Mutating a nanobody against Microbacterium hominis acylphosphatase

Target, acylphosphatase from Microbacterium hominis: MMRVHLVARGGVQGVGYRFTMEAVAARVGATGWVRNRPDGSVEAEVEGSDAAVADVVDWARRGPRGGWVDDVQVEQIAPEGSGVFEIRRDG

Starting nanobody, numbered sequentially along the chain: QVQLVESGGGLVQAGGSLRLSCAASGATLINIGMTWFRQAPGKEREFVAAVNIKTGGTTYLPSVKGRFTISRDNAKNTVYLQMSSLKPEDTAVYYCGGEYISISNPSEFYDYWGQGTQVTVSS

This is the structural model for those sequences.
């Protein structure tokens, strides 16, 4: 199991980015969370198999459509044993 | 609170058209984005289209680009999904989702979902 923290920047709020990440995570069996931040970015932590995490990160770099995400910073962190992927409401 | 209500779904022959509506009502919040998703039985929820309310920018699932158009009527607080050249693979329950912020505290984000409208495309 691996876990990453990521921050996506660009036109990522108001375009369904968080909702789509939730759907991708469910498809590949990844857990964690995603939220909007007040600075306009989207922040997430993603946990799962190496393949599942890679799939979510690859999607995160493209967003709902490729080319609207300017940058995704990714850092590997310690797994927490998350059971679900959730959208957090507070940014 | 915001309530989102989808309408306009139904049964249509392949090649046909439908226009879905997502009407917003309830407490006043600032709408920043609207998204259409769809989900067929036994499948994962799939992004279809989104519109950023401030910029007017739109985004589409590649398989629907050129066939579906998302638009907004500001006067009616309603977002539309115009679907044309419909295919059986477009059969699904279509949901709208809204992203909002508080007028008094722009760092407070709110998300709302409708209950969905069924679209069935027969061959």
């Amino acid at each position: 199991m691996m876990r990453v923290h990521l921050v996506a920047r660009g036109g990522v709020q108001g375009v369904g980015y968080r909702f789509t990440m939730e759907a991708v995570a469910a498809r590949v069996g990844a857990t964690g969370w995603v939220r909007n931040r007040p600075d306009g970015s989207v922040e997430a932590e993603v946990e799962g198999s190496d393949a599942a995490v890679a799939d979510v990160v690859d999607w995160a770099r493209r967003g709902p459509r490729g080319g609207w995400v300017d940058d995704v910073q990714v850092e590997q962190i310690a797994p927490e044993g998350s059971g679900v992927f959730e959208i957090r409401r507070d940014g | 609170q915001v309530q989102l209500v989808e309408s306009g779904g139904g049964l249509v022959q392949a090649g046909g058209s439908l226009r879905l509506s997502c009407a917003a009502s309830g407490a006043t919040l600032i709408n920043i984005g609207m998204t259409w998703f769809r989900q067929a039985p036994g499948k994962e929820r799939e992004f279809v289209a989104a519109v950023n309310i401030k910029t007017g920018g739109t985004t589409y699932l590649p398989s629907v680009k050129g066939r579906f158009t998302i638009s907004r009527d500001n006067a009616k607080n309603t977002v539309y999904l115009q679907m044309s050249s419909l295919k059986p693979e477009d059969t699904a329950v279509y949901y709208c989702g809204g992203e909002y912020i508080s007028i008094s505290n722009p760092s407070e984000f709110y998300d709302y979902w409708g209950q969905g409208t069924q679209v069935t495309v027969s061959s």

All structures and binding effects described here were computed, not measured.

The first mutant was T35I+T55F. In the binder, Thr35 of CDR1 lay against the target's Gly16, and Thr55 of CDR2 had no lasting contact. Introduced together, the mutations greatly improved predicted binding, and both were kept. Ile35 now met the target's Phe19, while Phe55 settled against Gly11, Val15, Gly67 and Trp68. Binder Asn52 and Thr58 gained backbone hydrogen bonds to target Gly14 and Gly66, although binder Glu99 lost its bonds to Gly14 and Gly16. Burying more nonpolar surface probably helped, but neither mutation could be credited alone.

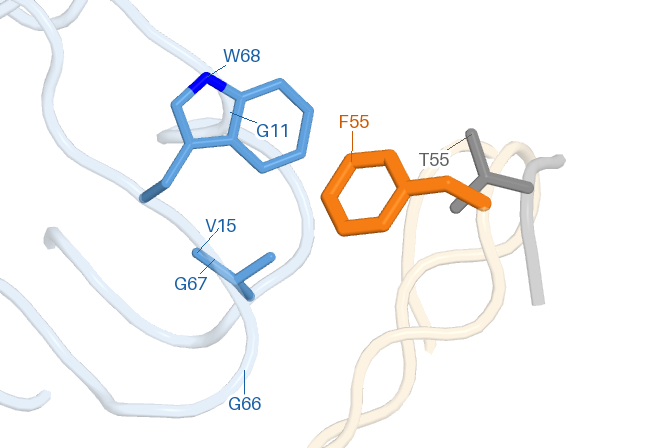
T55F, with the old side chain in gray, the new one in orange, and target Gly11, Val15, Gly67 and Trp68 in blue. Throughout, dashed lines are the polar contacts of just the one model drawn; the description keeps to bonds found in a majority of the models.

N52H changed a CDR2 asparagine that hydrogen bonded to the backbone of target Gln13 and Gly14 and touched Val15. It gave a predicted affinity that was severely compromised. No reliable binding arrangement emerged. The histidine ring may have been too bulky, or wrongly shaped, to reproduce asparagine's close fit to this loop.

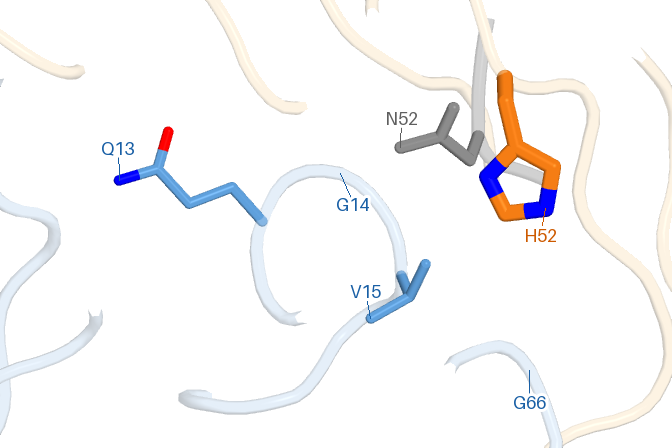
N52H beside target Gln13, Gly14 and Val15.

E99Q altered CDR3, where Glu99 formed a salt bridge with the target's helical Arg18 and a hydrogen bond with Asn36. With it in place, the modelled binder fell far short of the best design so far, and could not be placed on the target with confidence. Glutamine has nearly the shape of glutamate but no charge, which suggested that pairing with Arg18 mattered.

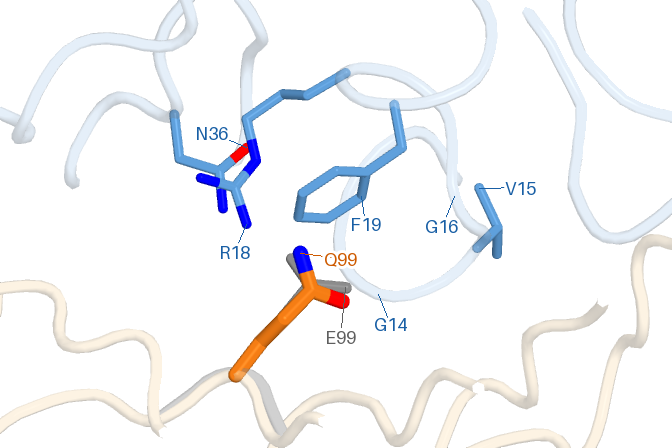
E99Q with target Gly14, Arg18 and Asn36.

I35M+N52T replaced the binder's Ile35, which rested on target Phe19, and Asn52, which held the Gln13 to Val15 loop. The pair left the predicted hold on the target much looser. Met35 reached both Gly16 and Phe19, but Thr52 only grazed the loop, and binder Thr59 lost its hydrogen bond to Val15, among other shifts. Losing the asparagine's bonds was a plausible cause, consistent with N52H, though methionine's share remained unknown.

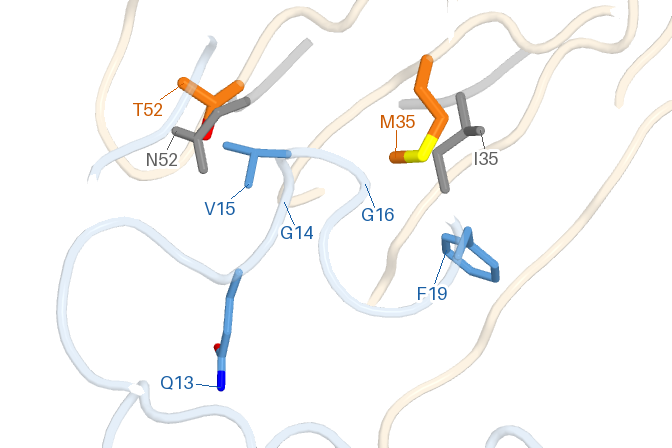
I35M+N52T near target Gln13, Gly14, Val15, Gly16 and Phe19.

D111G removed the side chain of Asp111 in CDR3, the binder's other salt bridge partner for target Arg18. For this mutant, computed binding was far lower, and the model gave no dependable complex. Arg18 seemed to need this carboxylate as well as Glu99, although glycine could also have made CDR3 too flexible.

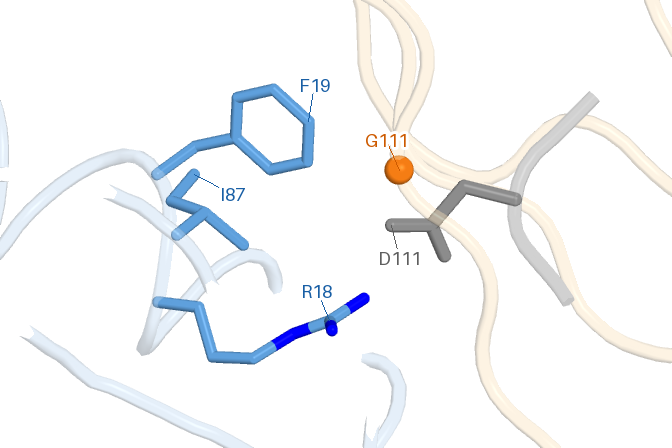
D111G near target Arg18 and Phe19.

F109D changed a CDR3 phenylalanine that lay across target Gln13, Asn36, Arg37, Pro38 and Asp90. When introduced into the binder, it badly impaired predicted binding. The position of the binder became uncertain. Despite the nearby Arg37, a short, charged side chain probably covered this patch poorly, and it may have been repelled by Asp90.

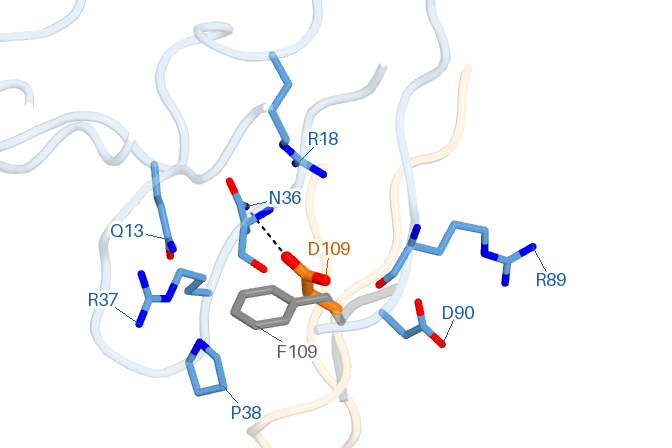
F109D among target Gln13, Asn36, Arg37, Pro38 and Asp90.

In F55Y+S107L, the binder residues replaced were Phe55, in contact with target Gly11, Val15, Gly67 and Trp68, and Ser107 of CDR3, in contact with Pro38. The combination gave a sharply reduced predicted affinity, with no trustworthy structure to inspect. Tyrosine's hydroxyl might have been buried without a partner, or leucine might have crowded Pro38. The two possibilities could not be separated.

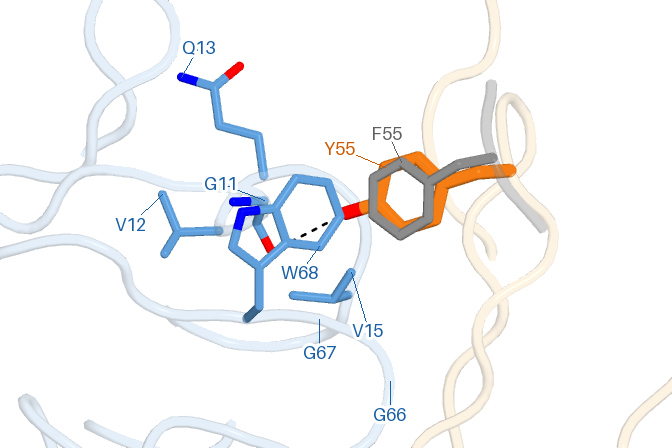
The F55Y mutation of this pair, with target Gly11, Val15, Gly67 and Trp68.

D111S put a small polar residue in place of the binder aspartate paired with target Arg18. With serine there, the binder was predicted to underperform the best design so far by a wide margin, and its placement was unresolved. Since serine fared like glycine without adding as much flexibility, the missing negative charge became the likelier explanation for both.

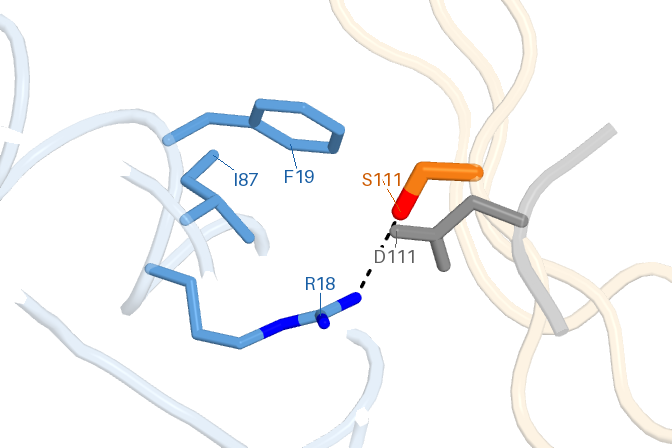
D111S beside target Arg18 and Phe19.

F109M returned to the binder phenylalanine spanning target Gln13, Asn36 to Pro38, and Asp90. It left the computed hold on the target tighter, and was carried forward alongside T35I+T55F. Met109 lay against Asn36 and Arg37, and the binder's framework Phe47 gained contact with target Phe19. The narrower set of contacts at 109 did not itself explain the gain. A flexible chain that stayed nonpolar, unlike aspartate, may have let the surfaces settle together more easily.

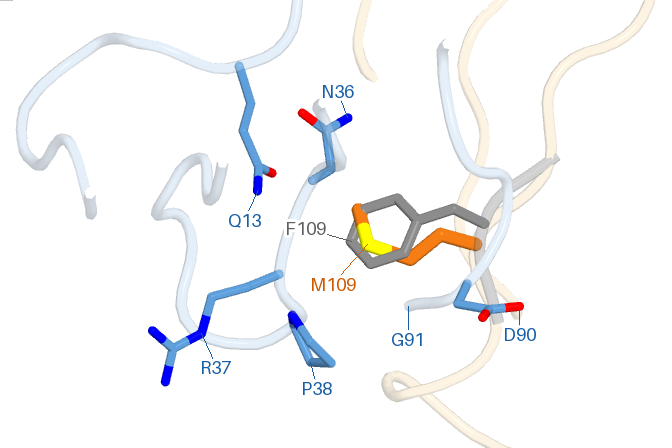
F109M with target Asn36, Arg37, Pro38 and Asp90.

T59V changed a CDR2 threonine that hydrogen bonded to the backbone of target Val15 and Gly66 and leaned on Pro64. For this mutation, predicted binding was much lower, and no convincing complex was obtained. Valine matches threonine in size but has a methyl group in place of the hydroxyl, so the loss of hydrogen bonding was the likely cause.

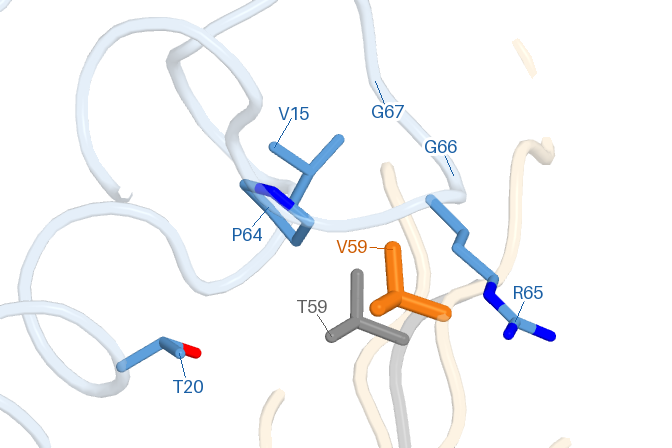
T59V near target Val15, Pro64 and Gly66.

I101R replaced a CDR3 isoleucine that made no persistent contact with the target. When introduced into this binder, it improved predicted binding and joined the retained mutations. Arg101 lay against target Pro38 and hydrogen bonded to its backbone. Its length and polar tip apparently reached a loop that isoleucine had left unused. The neighboring Asp39 might have welcomed the positive charge, but no salt bridge was seen.

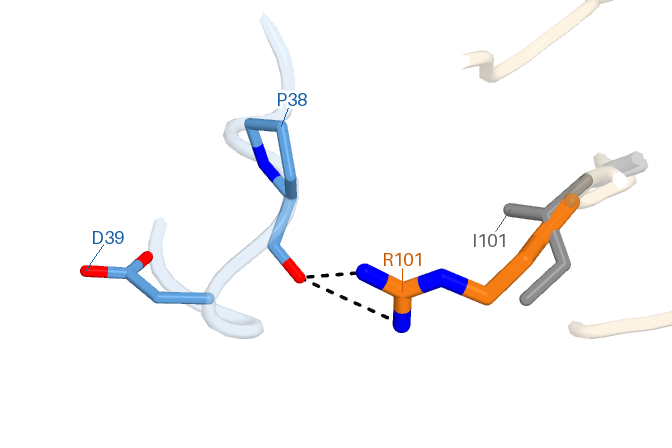
I101R beside target Pro38 and Asp39.

Y110F removed the hydroxyl from a CDR3 tyrosine that only brushed target Asp90. It gave a predicted affinity that was essentially conserved, and was not adopted. Phe110 made just a glancing contact with target Arg89. Both rings sat at the fringe of the interface, where the hydroxyl seemed to contribute little.

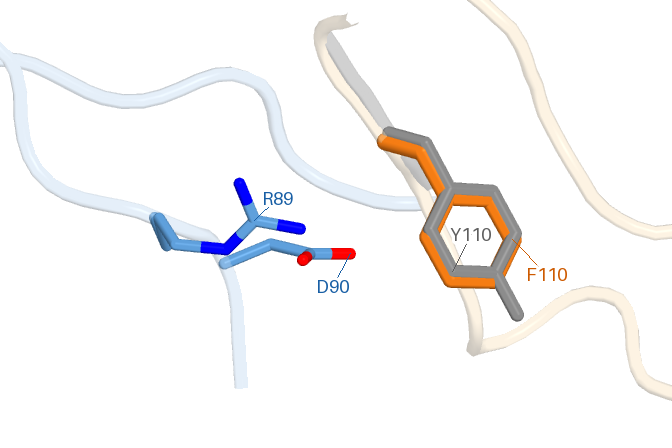
Y110F near target Arg89 and Asp90.

E99D shortened the binder's Glu99, which by now bonded to the backbone of target Gly14 as well as to Arg18 and Asn36. With aspartate in place, the modelled binder underperformed the best design so far. Asp99 kept the Arg18 salt bridge but made neither hydrogen bond, and binder Asp111 lost its own bridge to Arg18. The setback was milder than with glutamine, suggesting that charge preserved the arrangement while glutamate's extra length completed it.

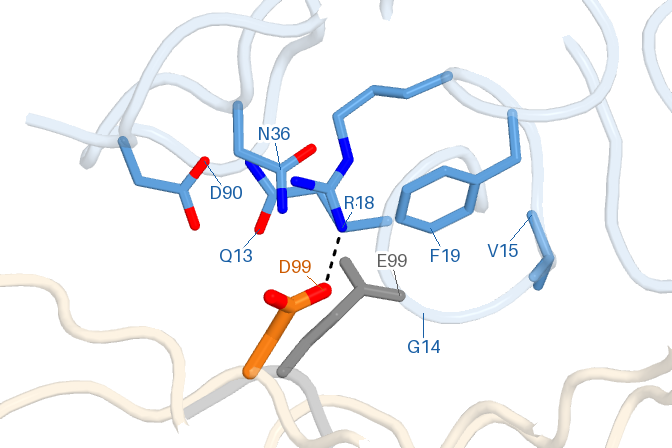
E99D with target Gly14, Arg18 and Asn36.

R101W+M109L changed the binder's Arg101, bonded to target Pro38, and Met109, which in the current design touched Asn36, Arg37, Pro38 and Asp90. Together they left the predicted hold looser. Trp101 scarcely reached Pro38 and lacked the hydrogen bond. Leu109 kept contact with Asn36 and formed a backbone hydrogen bond to Asp90, but no longer lay on Arg37 or Pro38. Both stiffer side chains seemed to follow this surface less well, though the blame could not be divided.

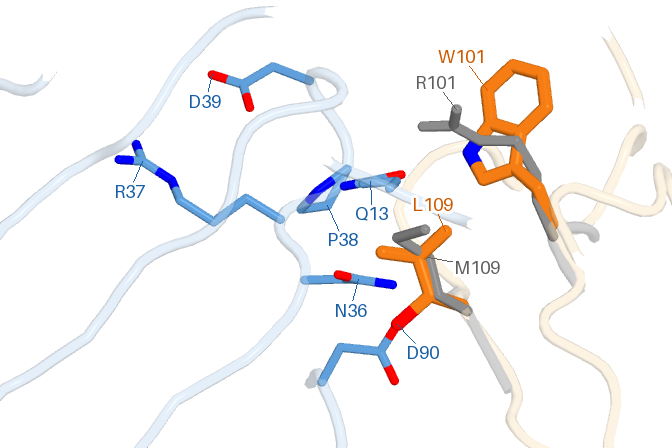
R101W+M109L among target Asn36, Arg37, Pro38 and Asp90.

E99T placed threonine where the binder's glutamate linked target Gly14, Arg18 and Asn36. For this mutant, computed binding was far lower, with no well-defined position on the target. Threonine offered neither the charge nor the reach of glutamate. Both neutral replacements had now fared worse than aspartate, supporting the need for an acid opposite Arg18.

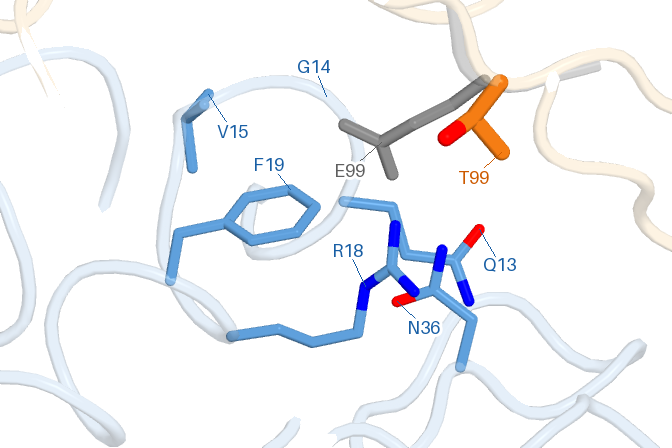
E99T laid onto the earlier design's pose, with target Gly14, Arg18 and Asn36.

T59V was tried again, now in the binder carrying Arg101, where Thr59 still bonded to target Val15 and Gly66 and touched Pro64. In this background too, it strongly impaired predicted binding. This time the complex could be examined, and Val59 touched all three residues but hydrogen bonded to none. Binder Thr58 also lost its backbone bond to Gly66, Asn52 its contact with Val15, and Phe47 its contact with Phe19. The hydroxyl thus appeared to hold its neighbors in place as well.

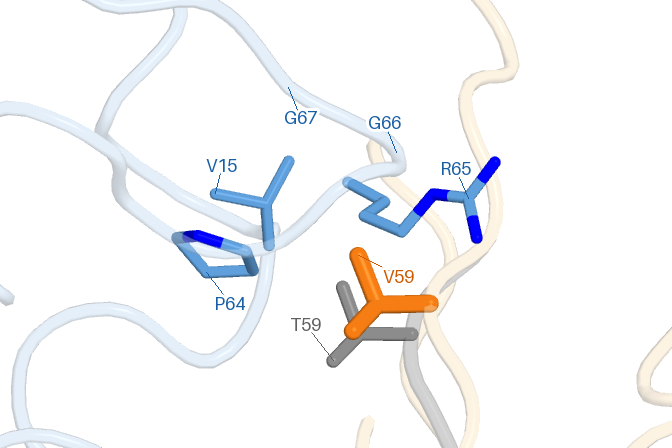
T59V in the Arg101 design, with target Val15, Pro64 and Gly66.

T59I substituted a larger side chain for the same binder threonine, between target Val15, Pro64 and Gly66. It gave a heavily compromised predicted affinity and no credible complex. As with valine, nonpolar bulk seemed unable to replace a hydroxyl that satisfied the target's backbone.

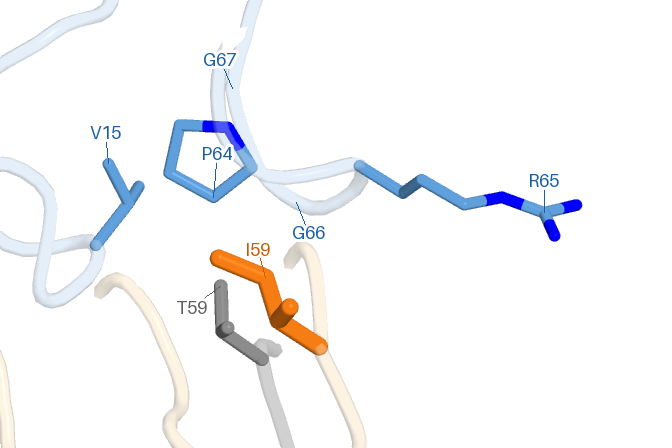
T59I near target Val15, Pro64 and Gly66.

The best design overall carried T35I+T55F+I101R+F109M. It was predicted to bind far better than the starting nanobody, with a confidently modelled interface.

Final sequence: QVQLVESGGGLVQAGGSLRLSCAASGATLINIGMIWFRQAPGKEREFVAAVNIKFGGTTYLPSVKGRFTISRDNAKNTVYLQMSSLKPEDTAVYYCGGEYRSISNPSEMYDYWGQGTQVTVSS

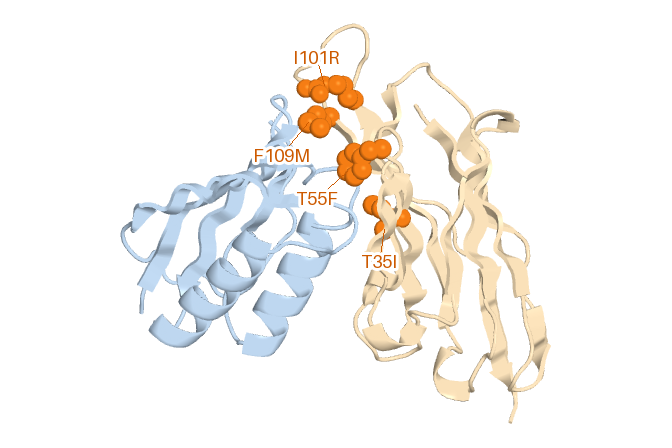
The final complex, with the target in pale blue, the binder in pale orange and the side chains that differ from the start as orange spheres.

Taken together, the predictions favored precise polar contacts with nonpolar cover around them. Target Arg18 was best served by two acids on the binder, Glu99 and Asp111, with glutamate long enough also to reach Gly14 and Asn36. The exposed backbone of the target's glycine-rich loops called for small hydrogen bonding side chains, Asn52 for Gln13 and Gly14, and Thr59 for Val15 and Gly66, backed by the main chain of Thr58.

The favored nonpolar cover came from binder Phe55 on the patch around target Val15 and Trp68, and from Ile35 with framework Phe37, Phe47 and Trp113 around target Phe19. Ile35 and Phe55 were supported only as a pair, and the framework residues were never varied. Along target Asn36 to Pro38, the predictions preferred long, flexible side chains, a nonpolar methionine at binder position 109 and an arginine at 101 that could bond to the backbone. Position 110 accepted either tyrosine or phenylalanine.

The changes to avoid, by these predictions, were removing either acid, shortening Glu99, exchanging Asn52 for a side chain of different shape, giving up the Thr59 hydroxyl, and putting an acid at 109. Even a replacement of nearly identical size was predicted to be costly when it removed a charge or hydrogen bond that the target used.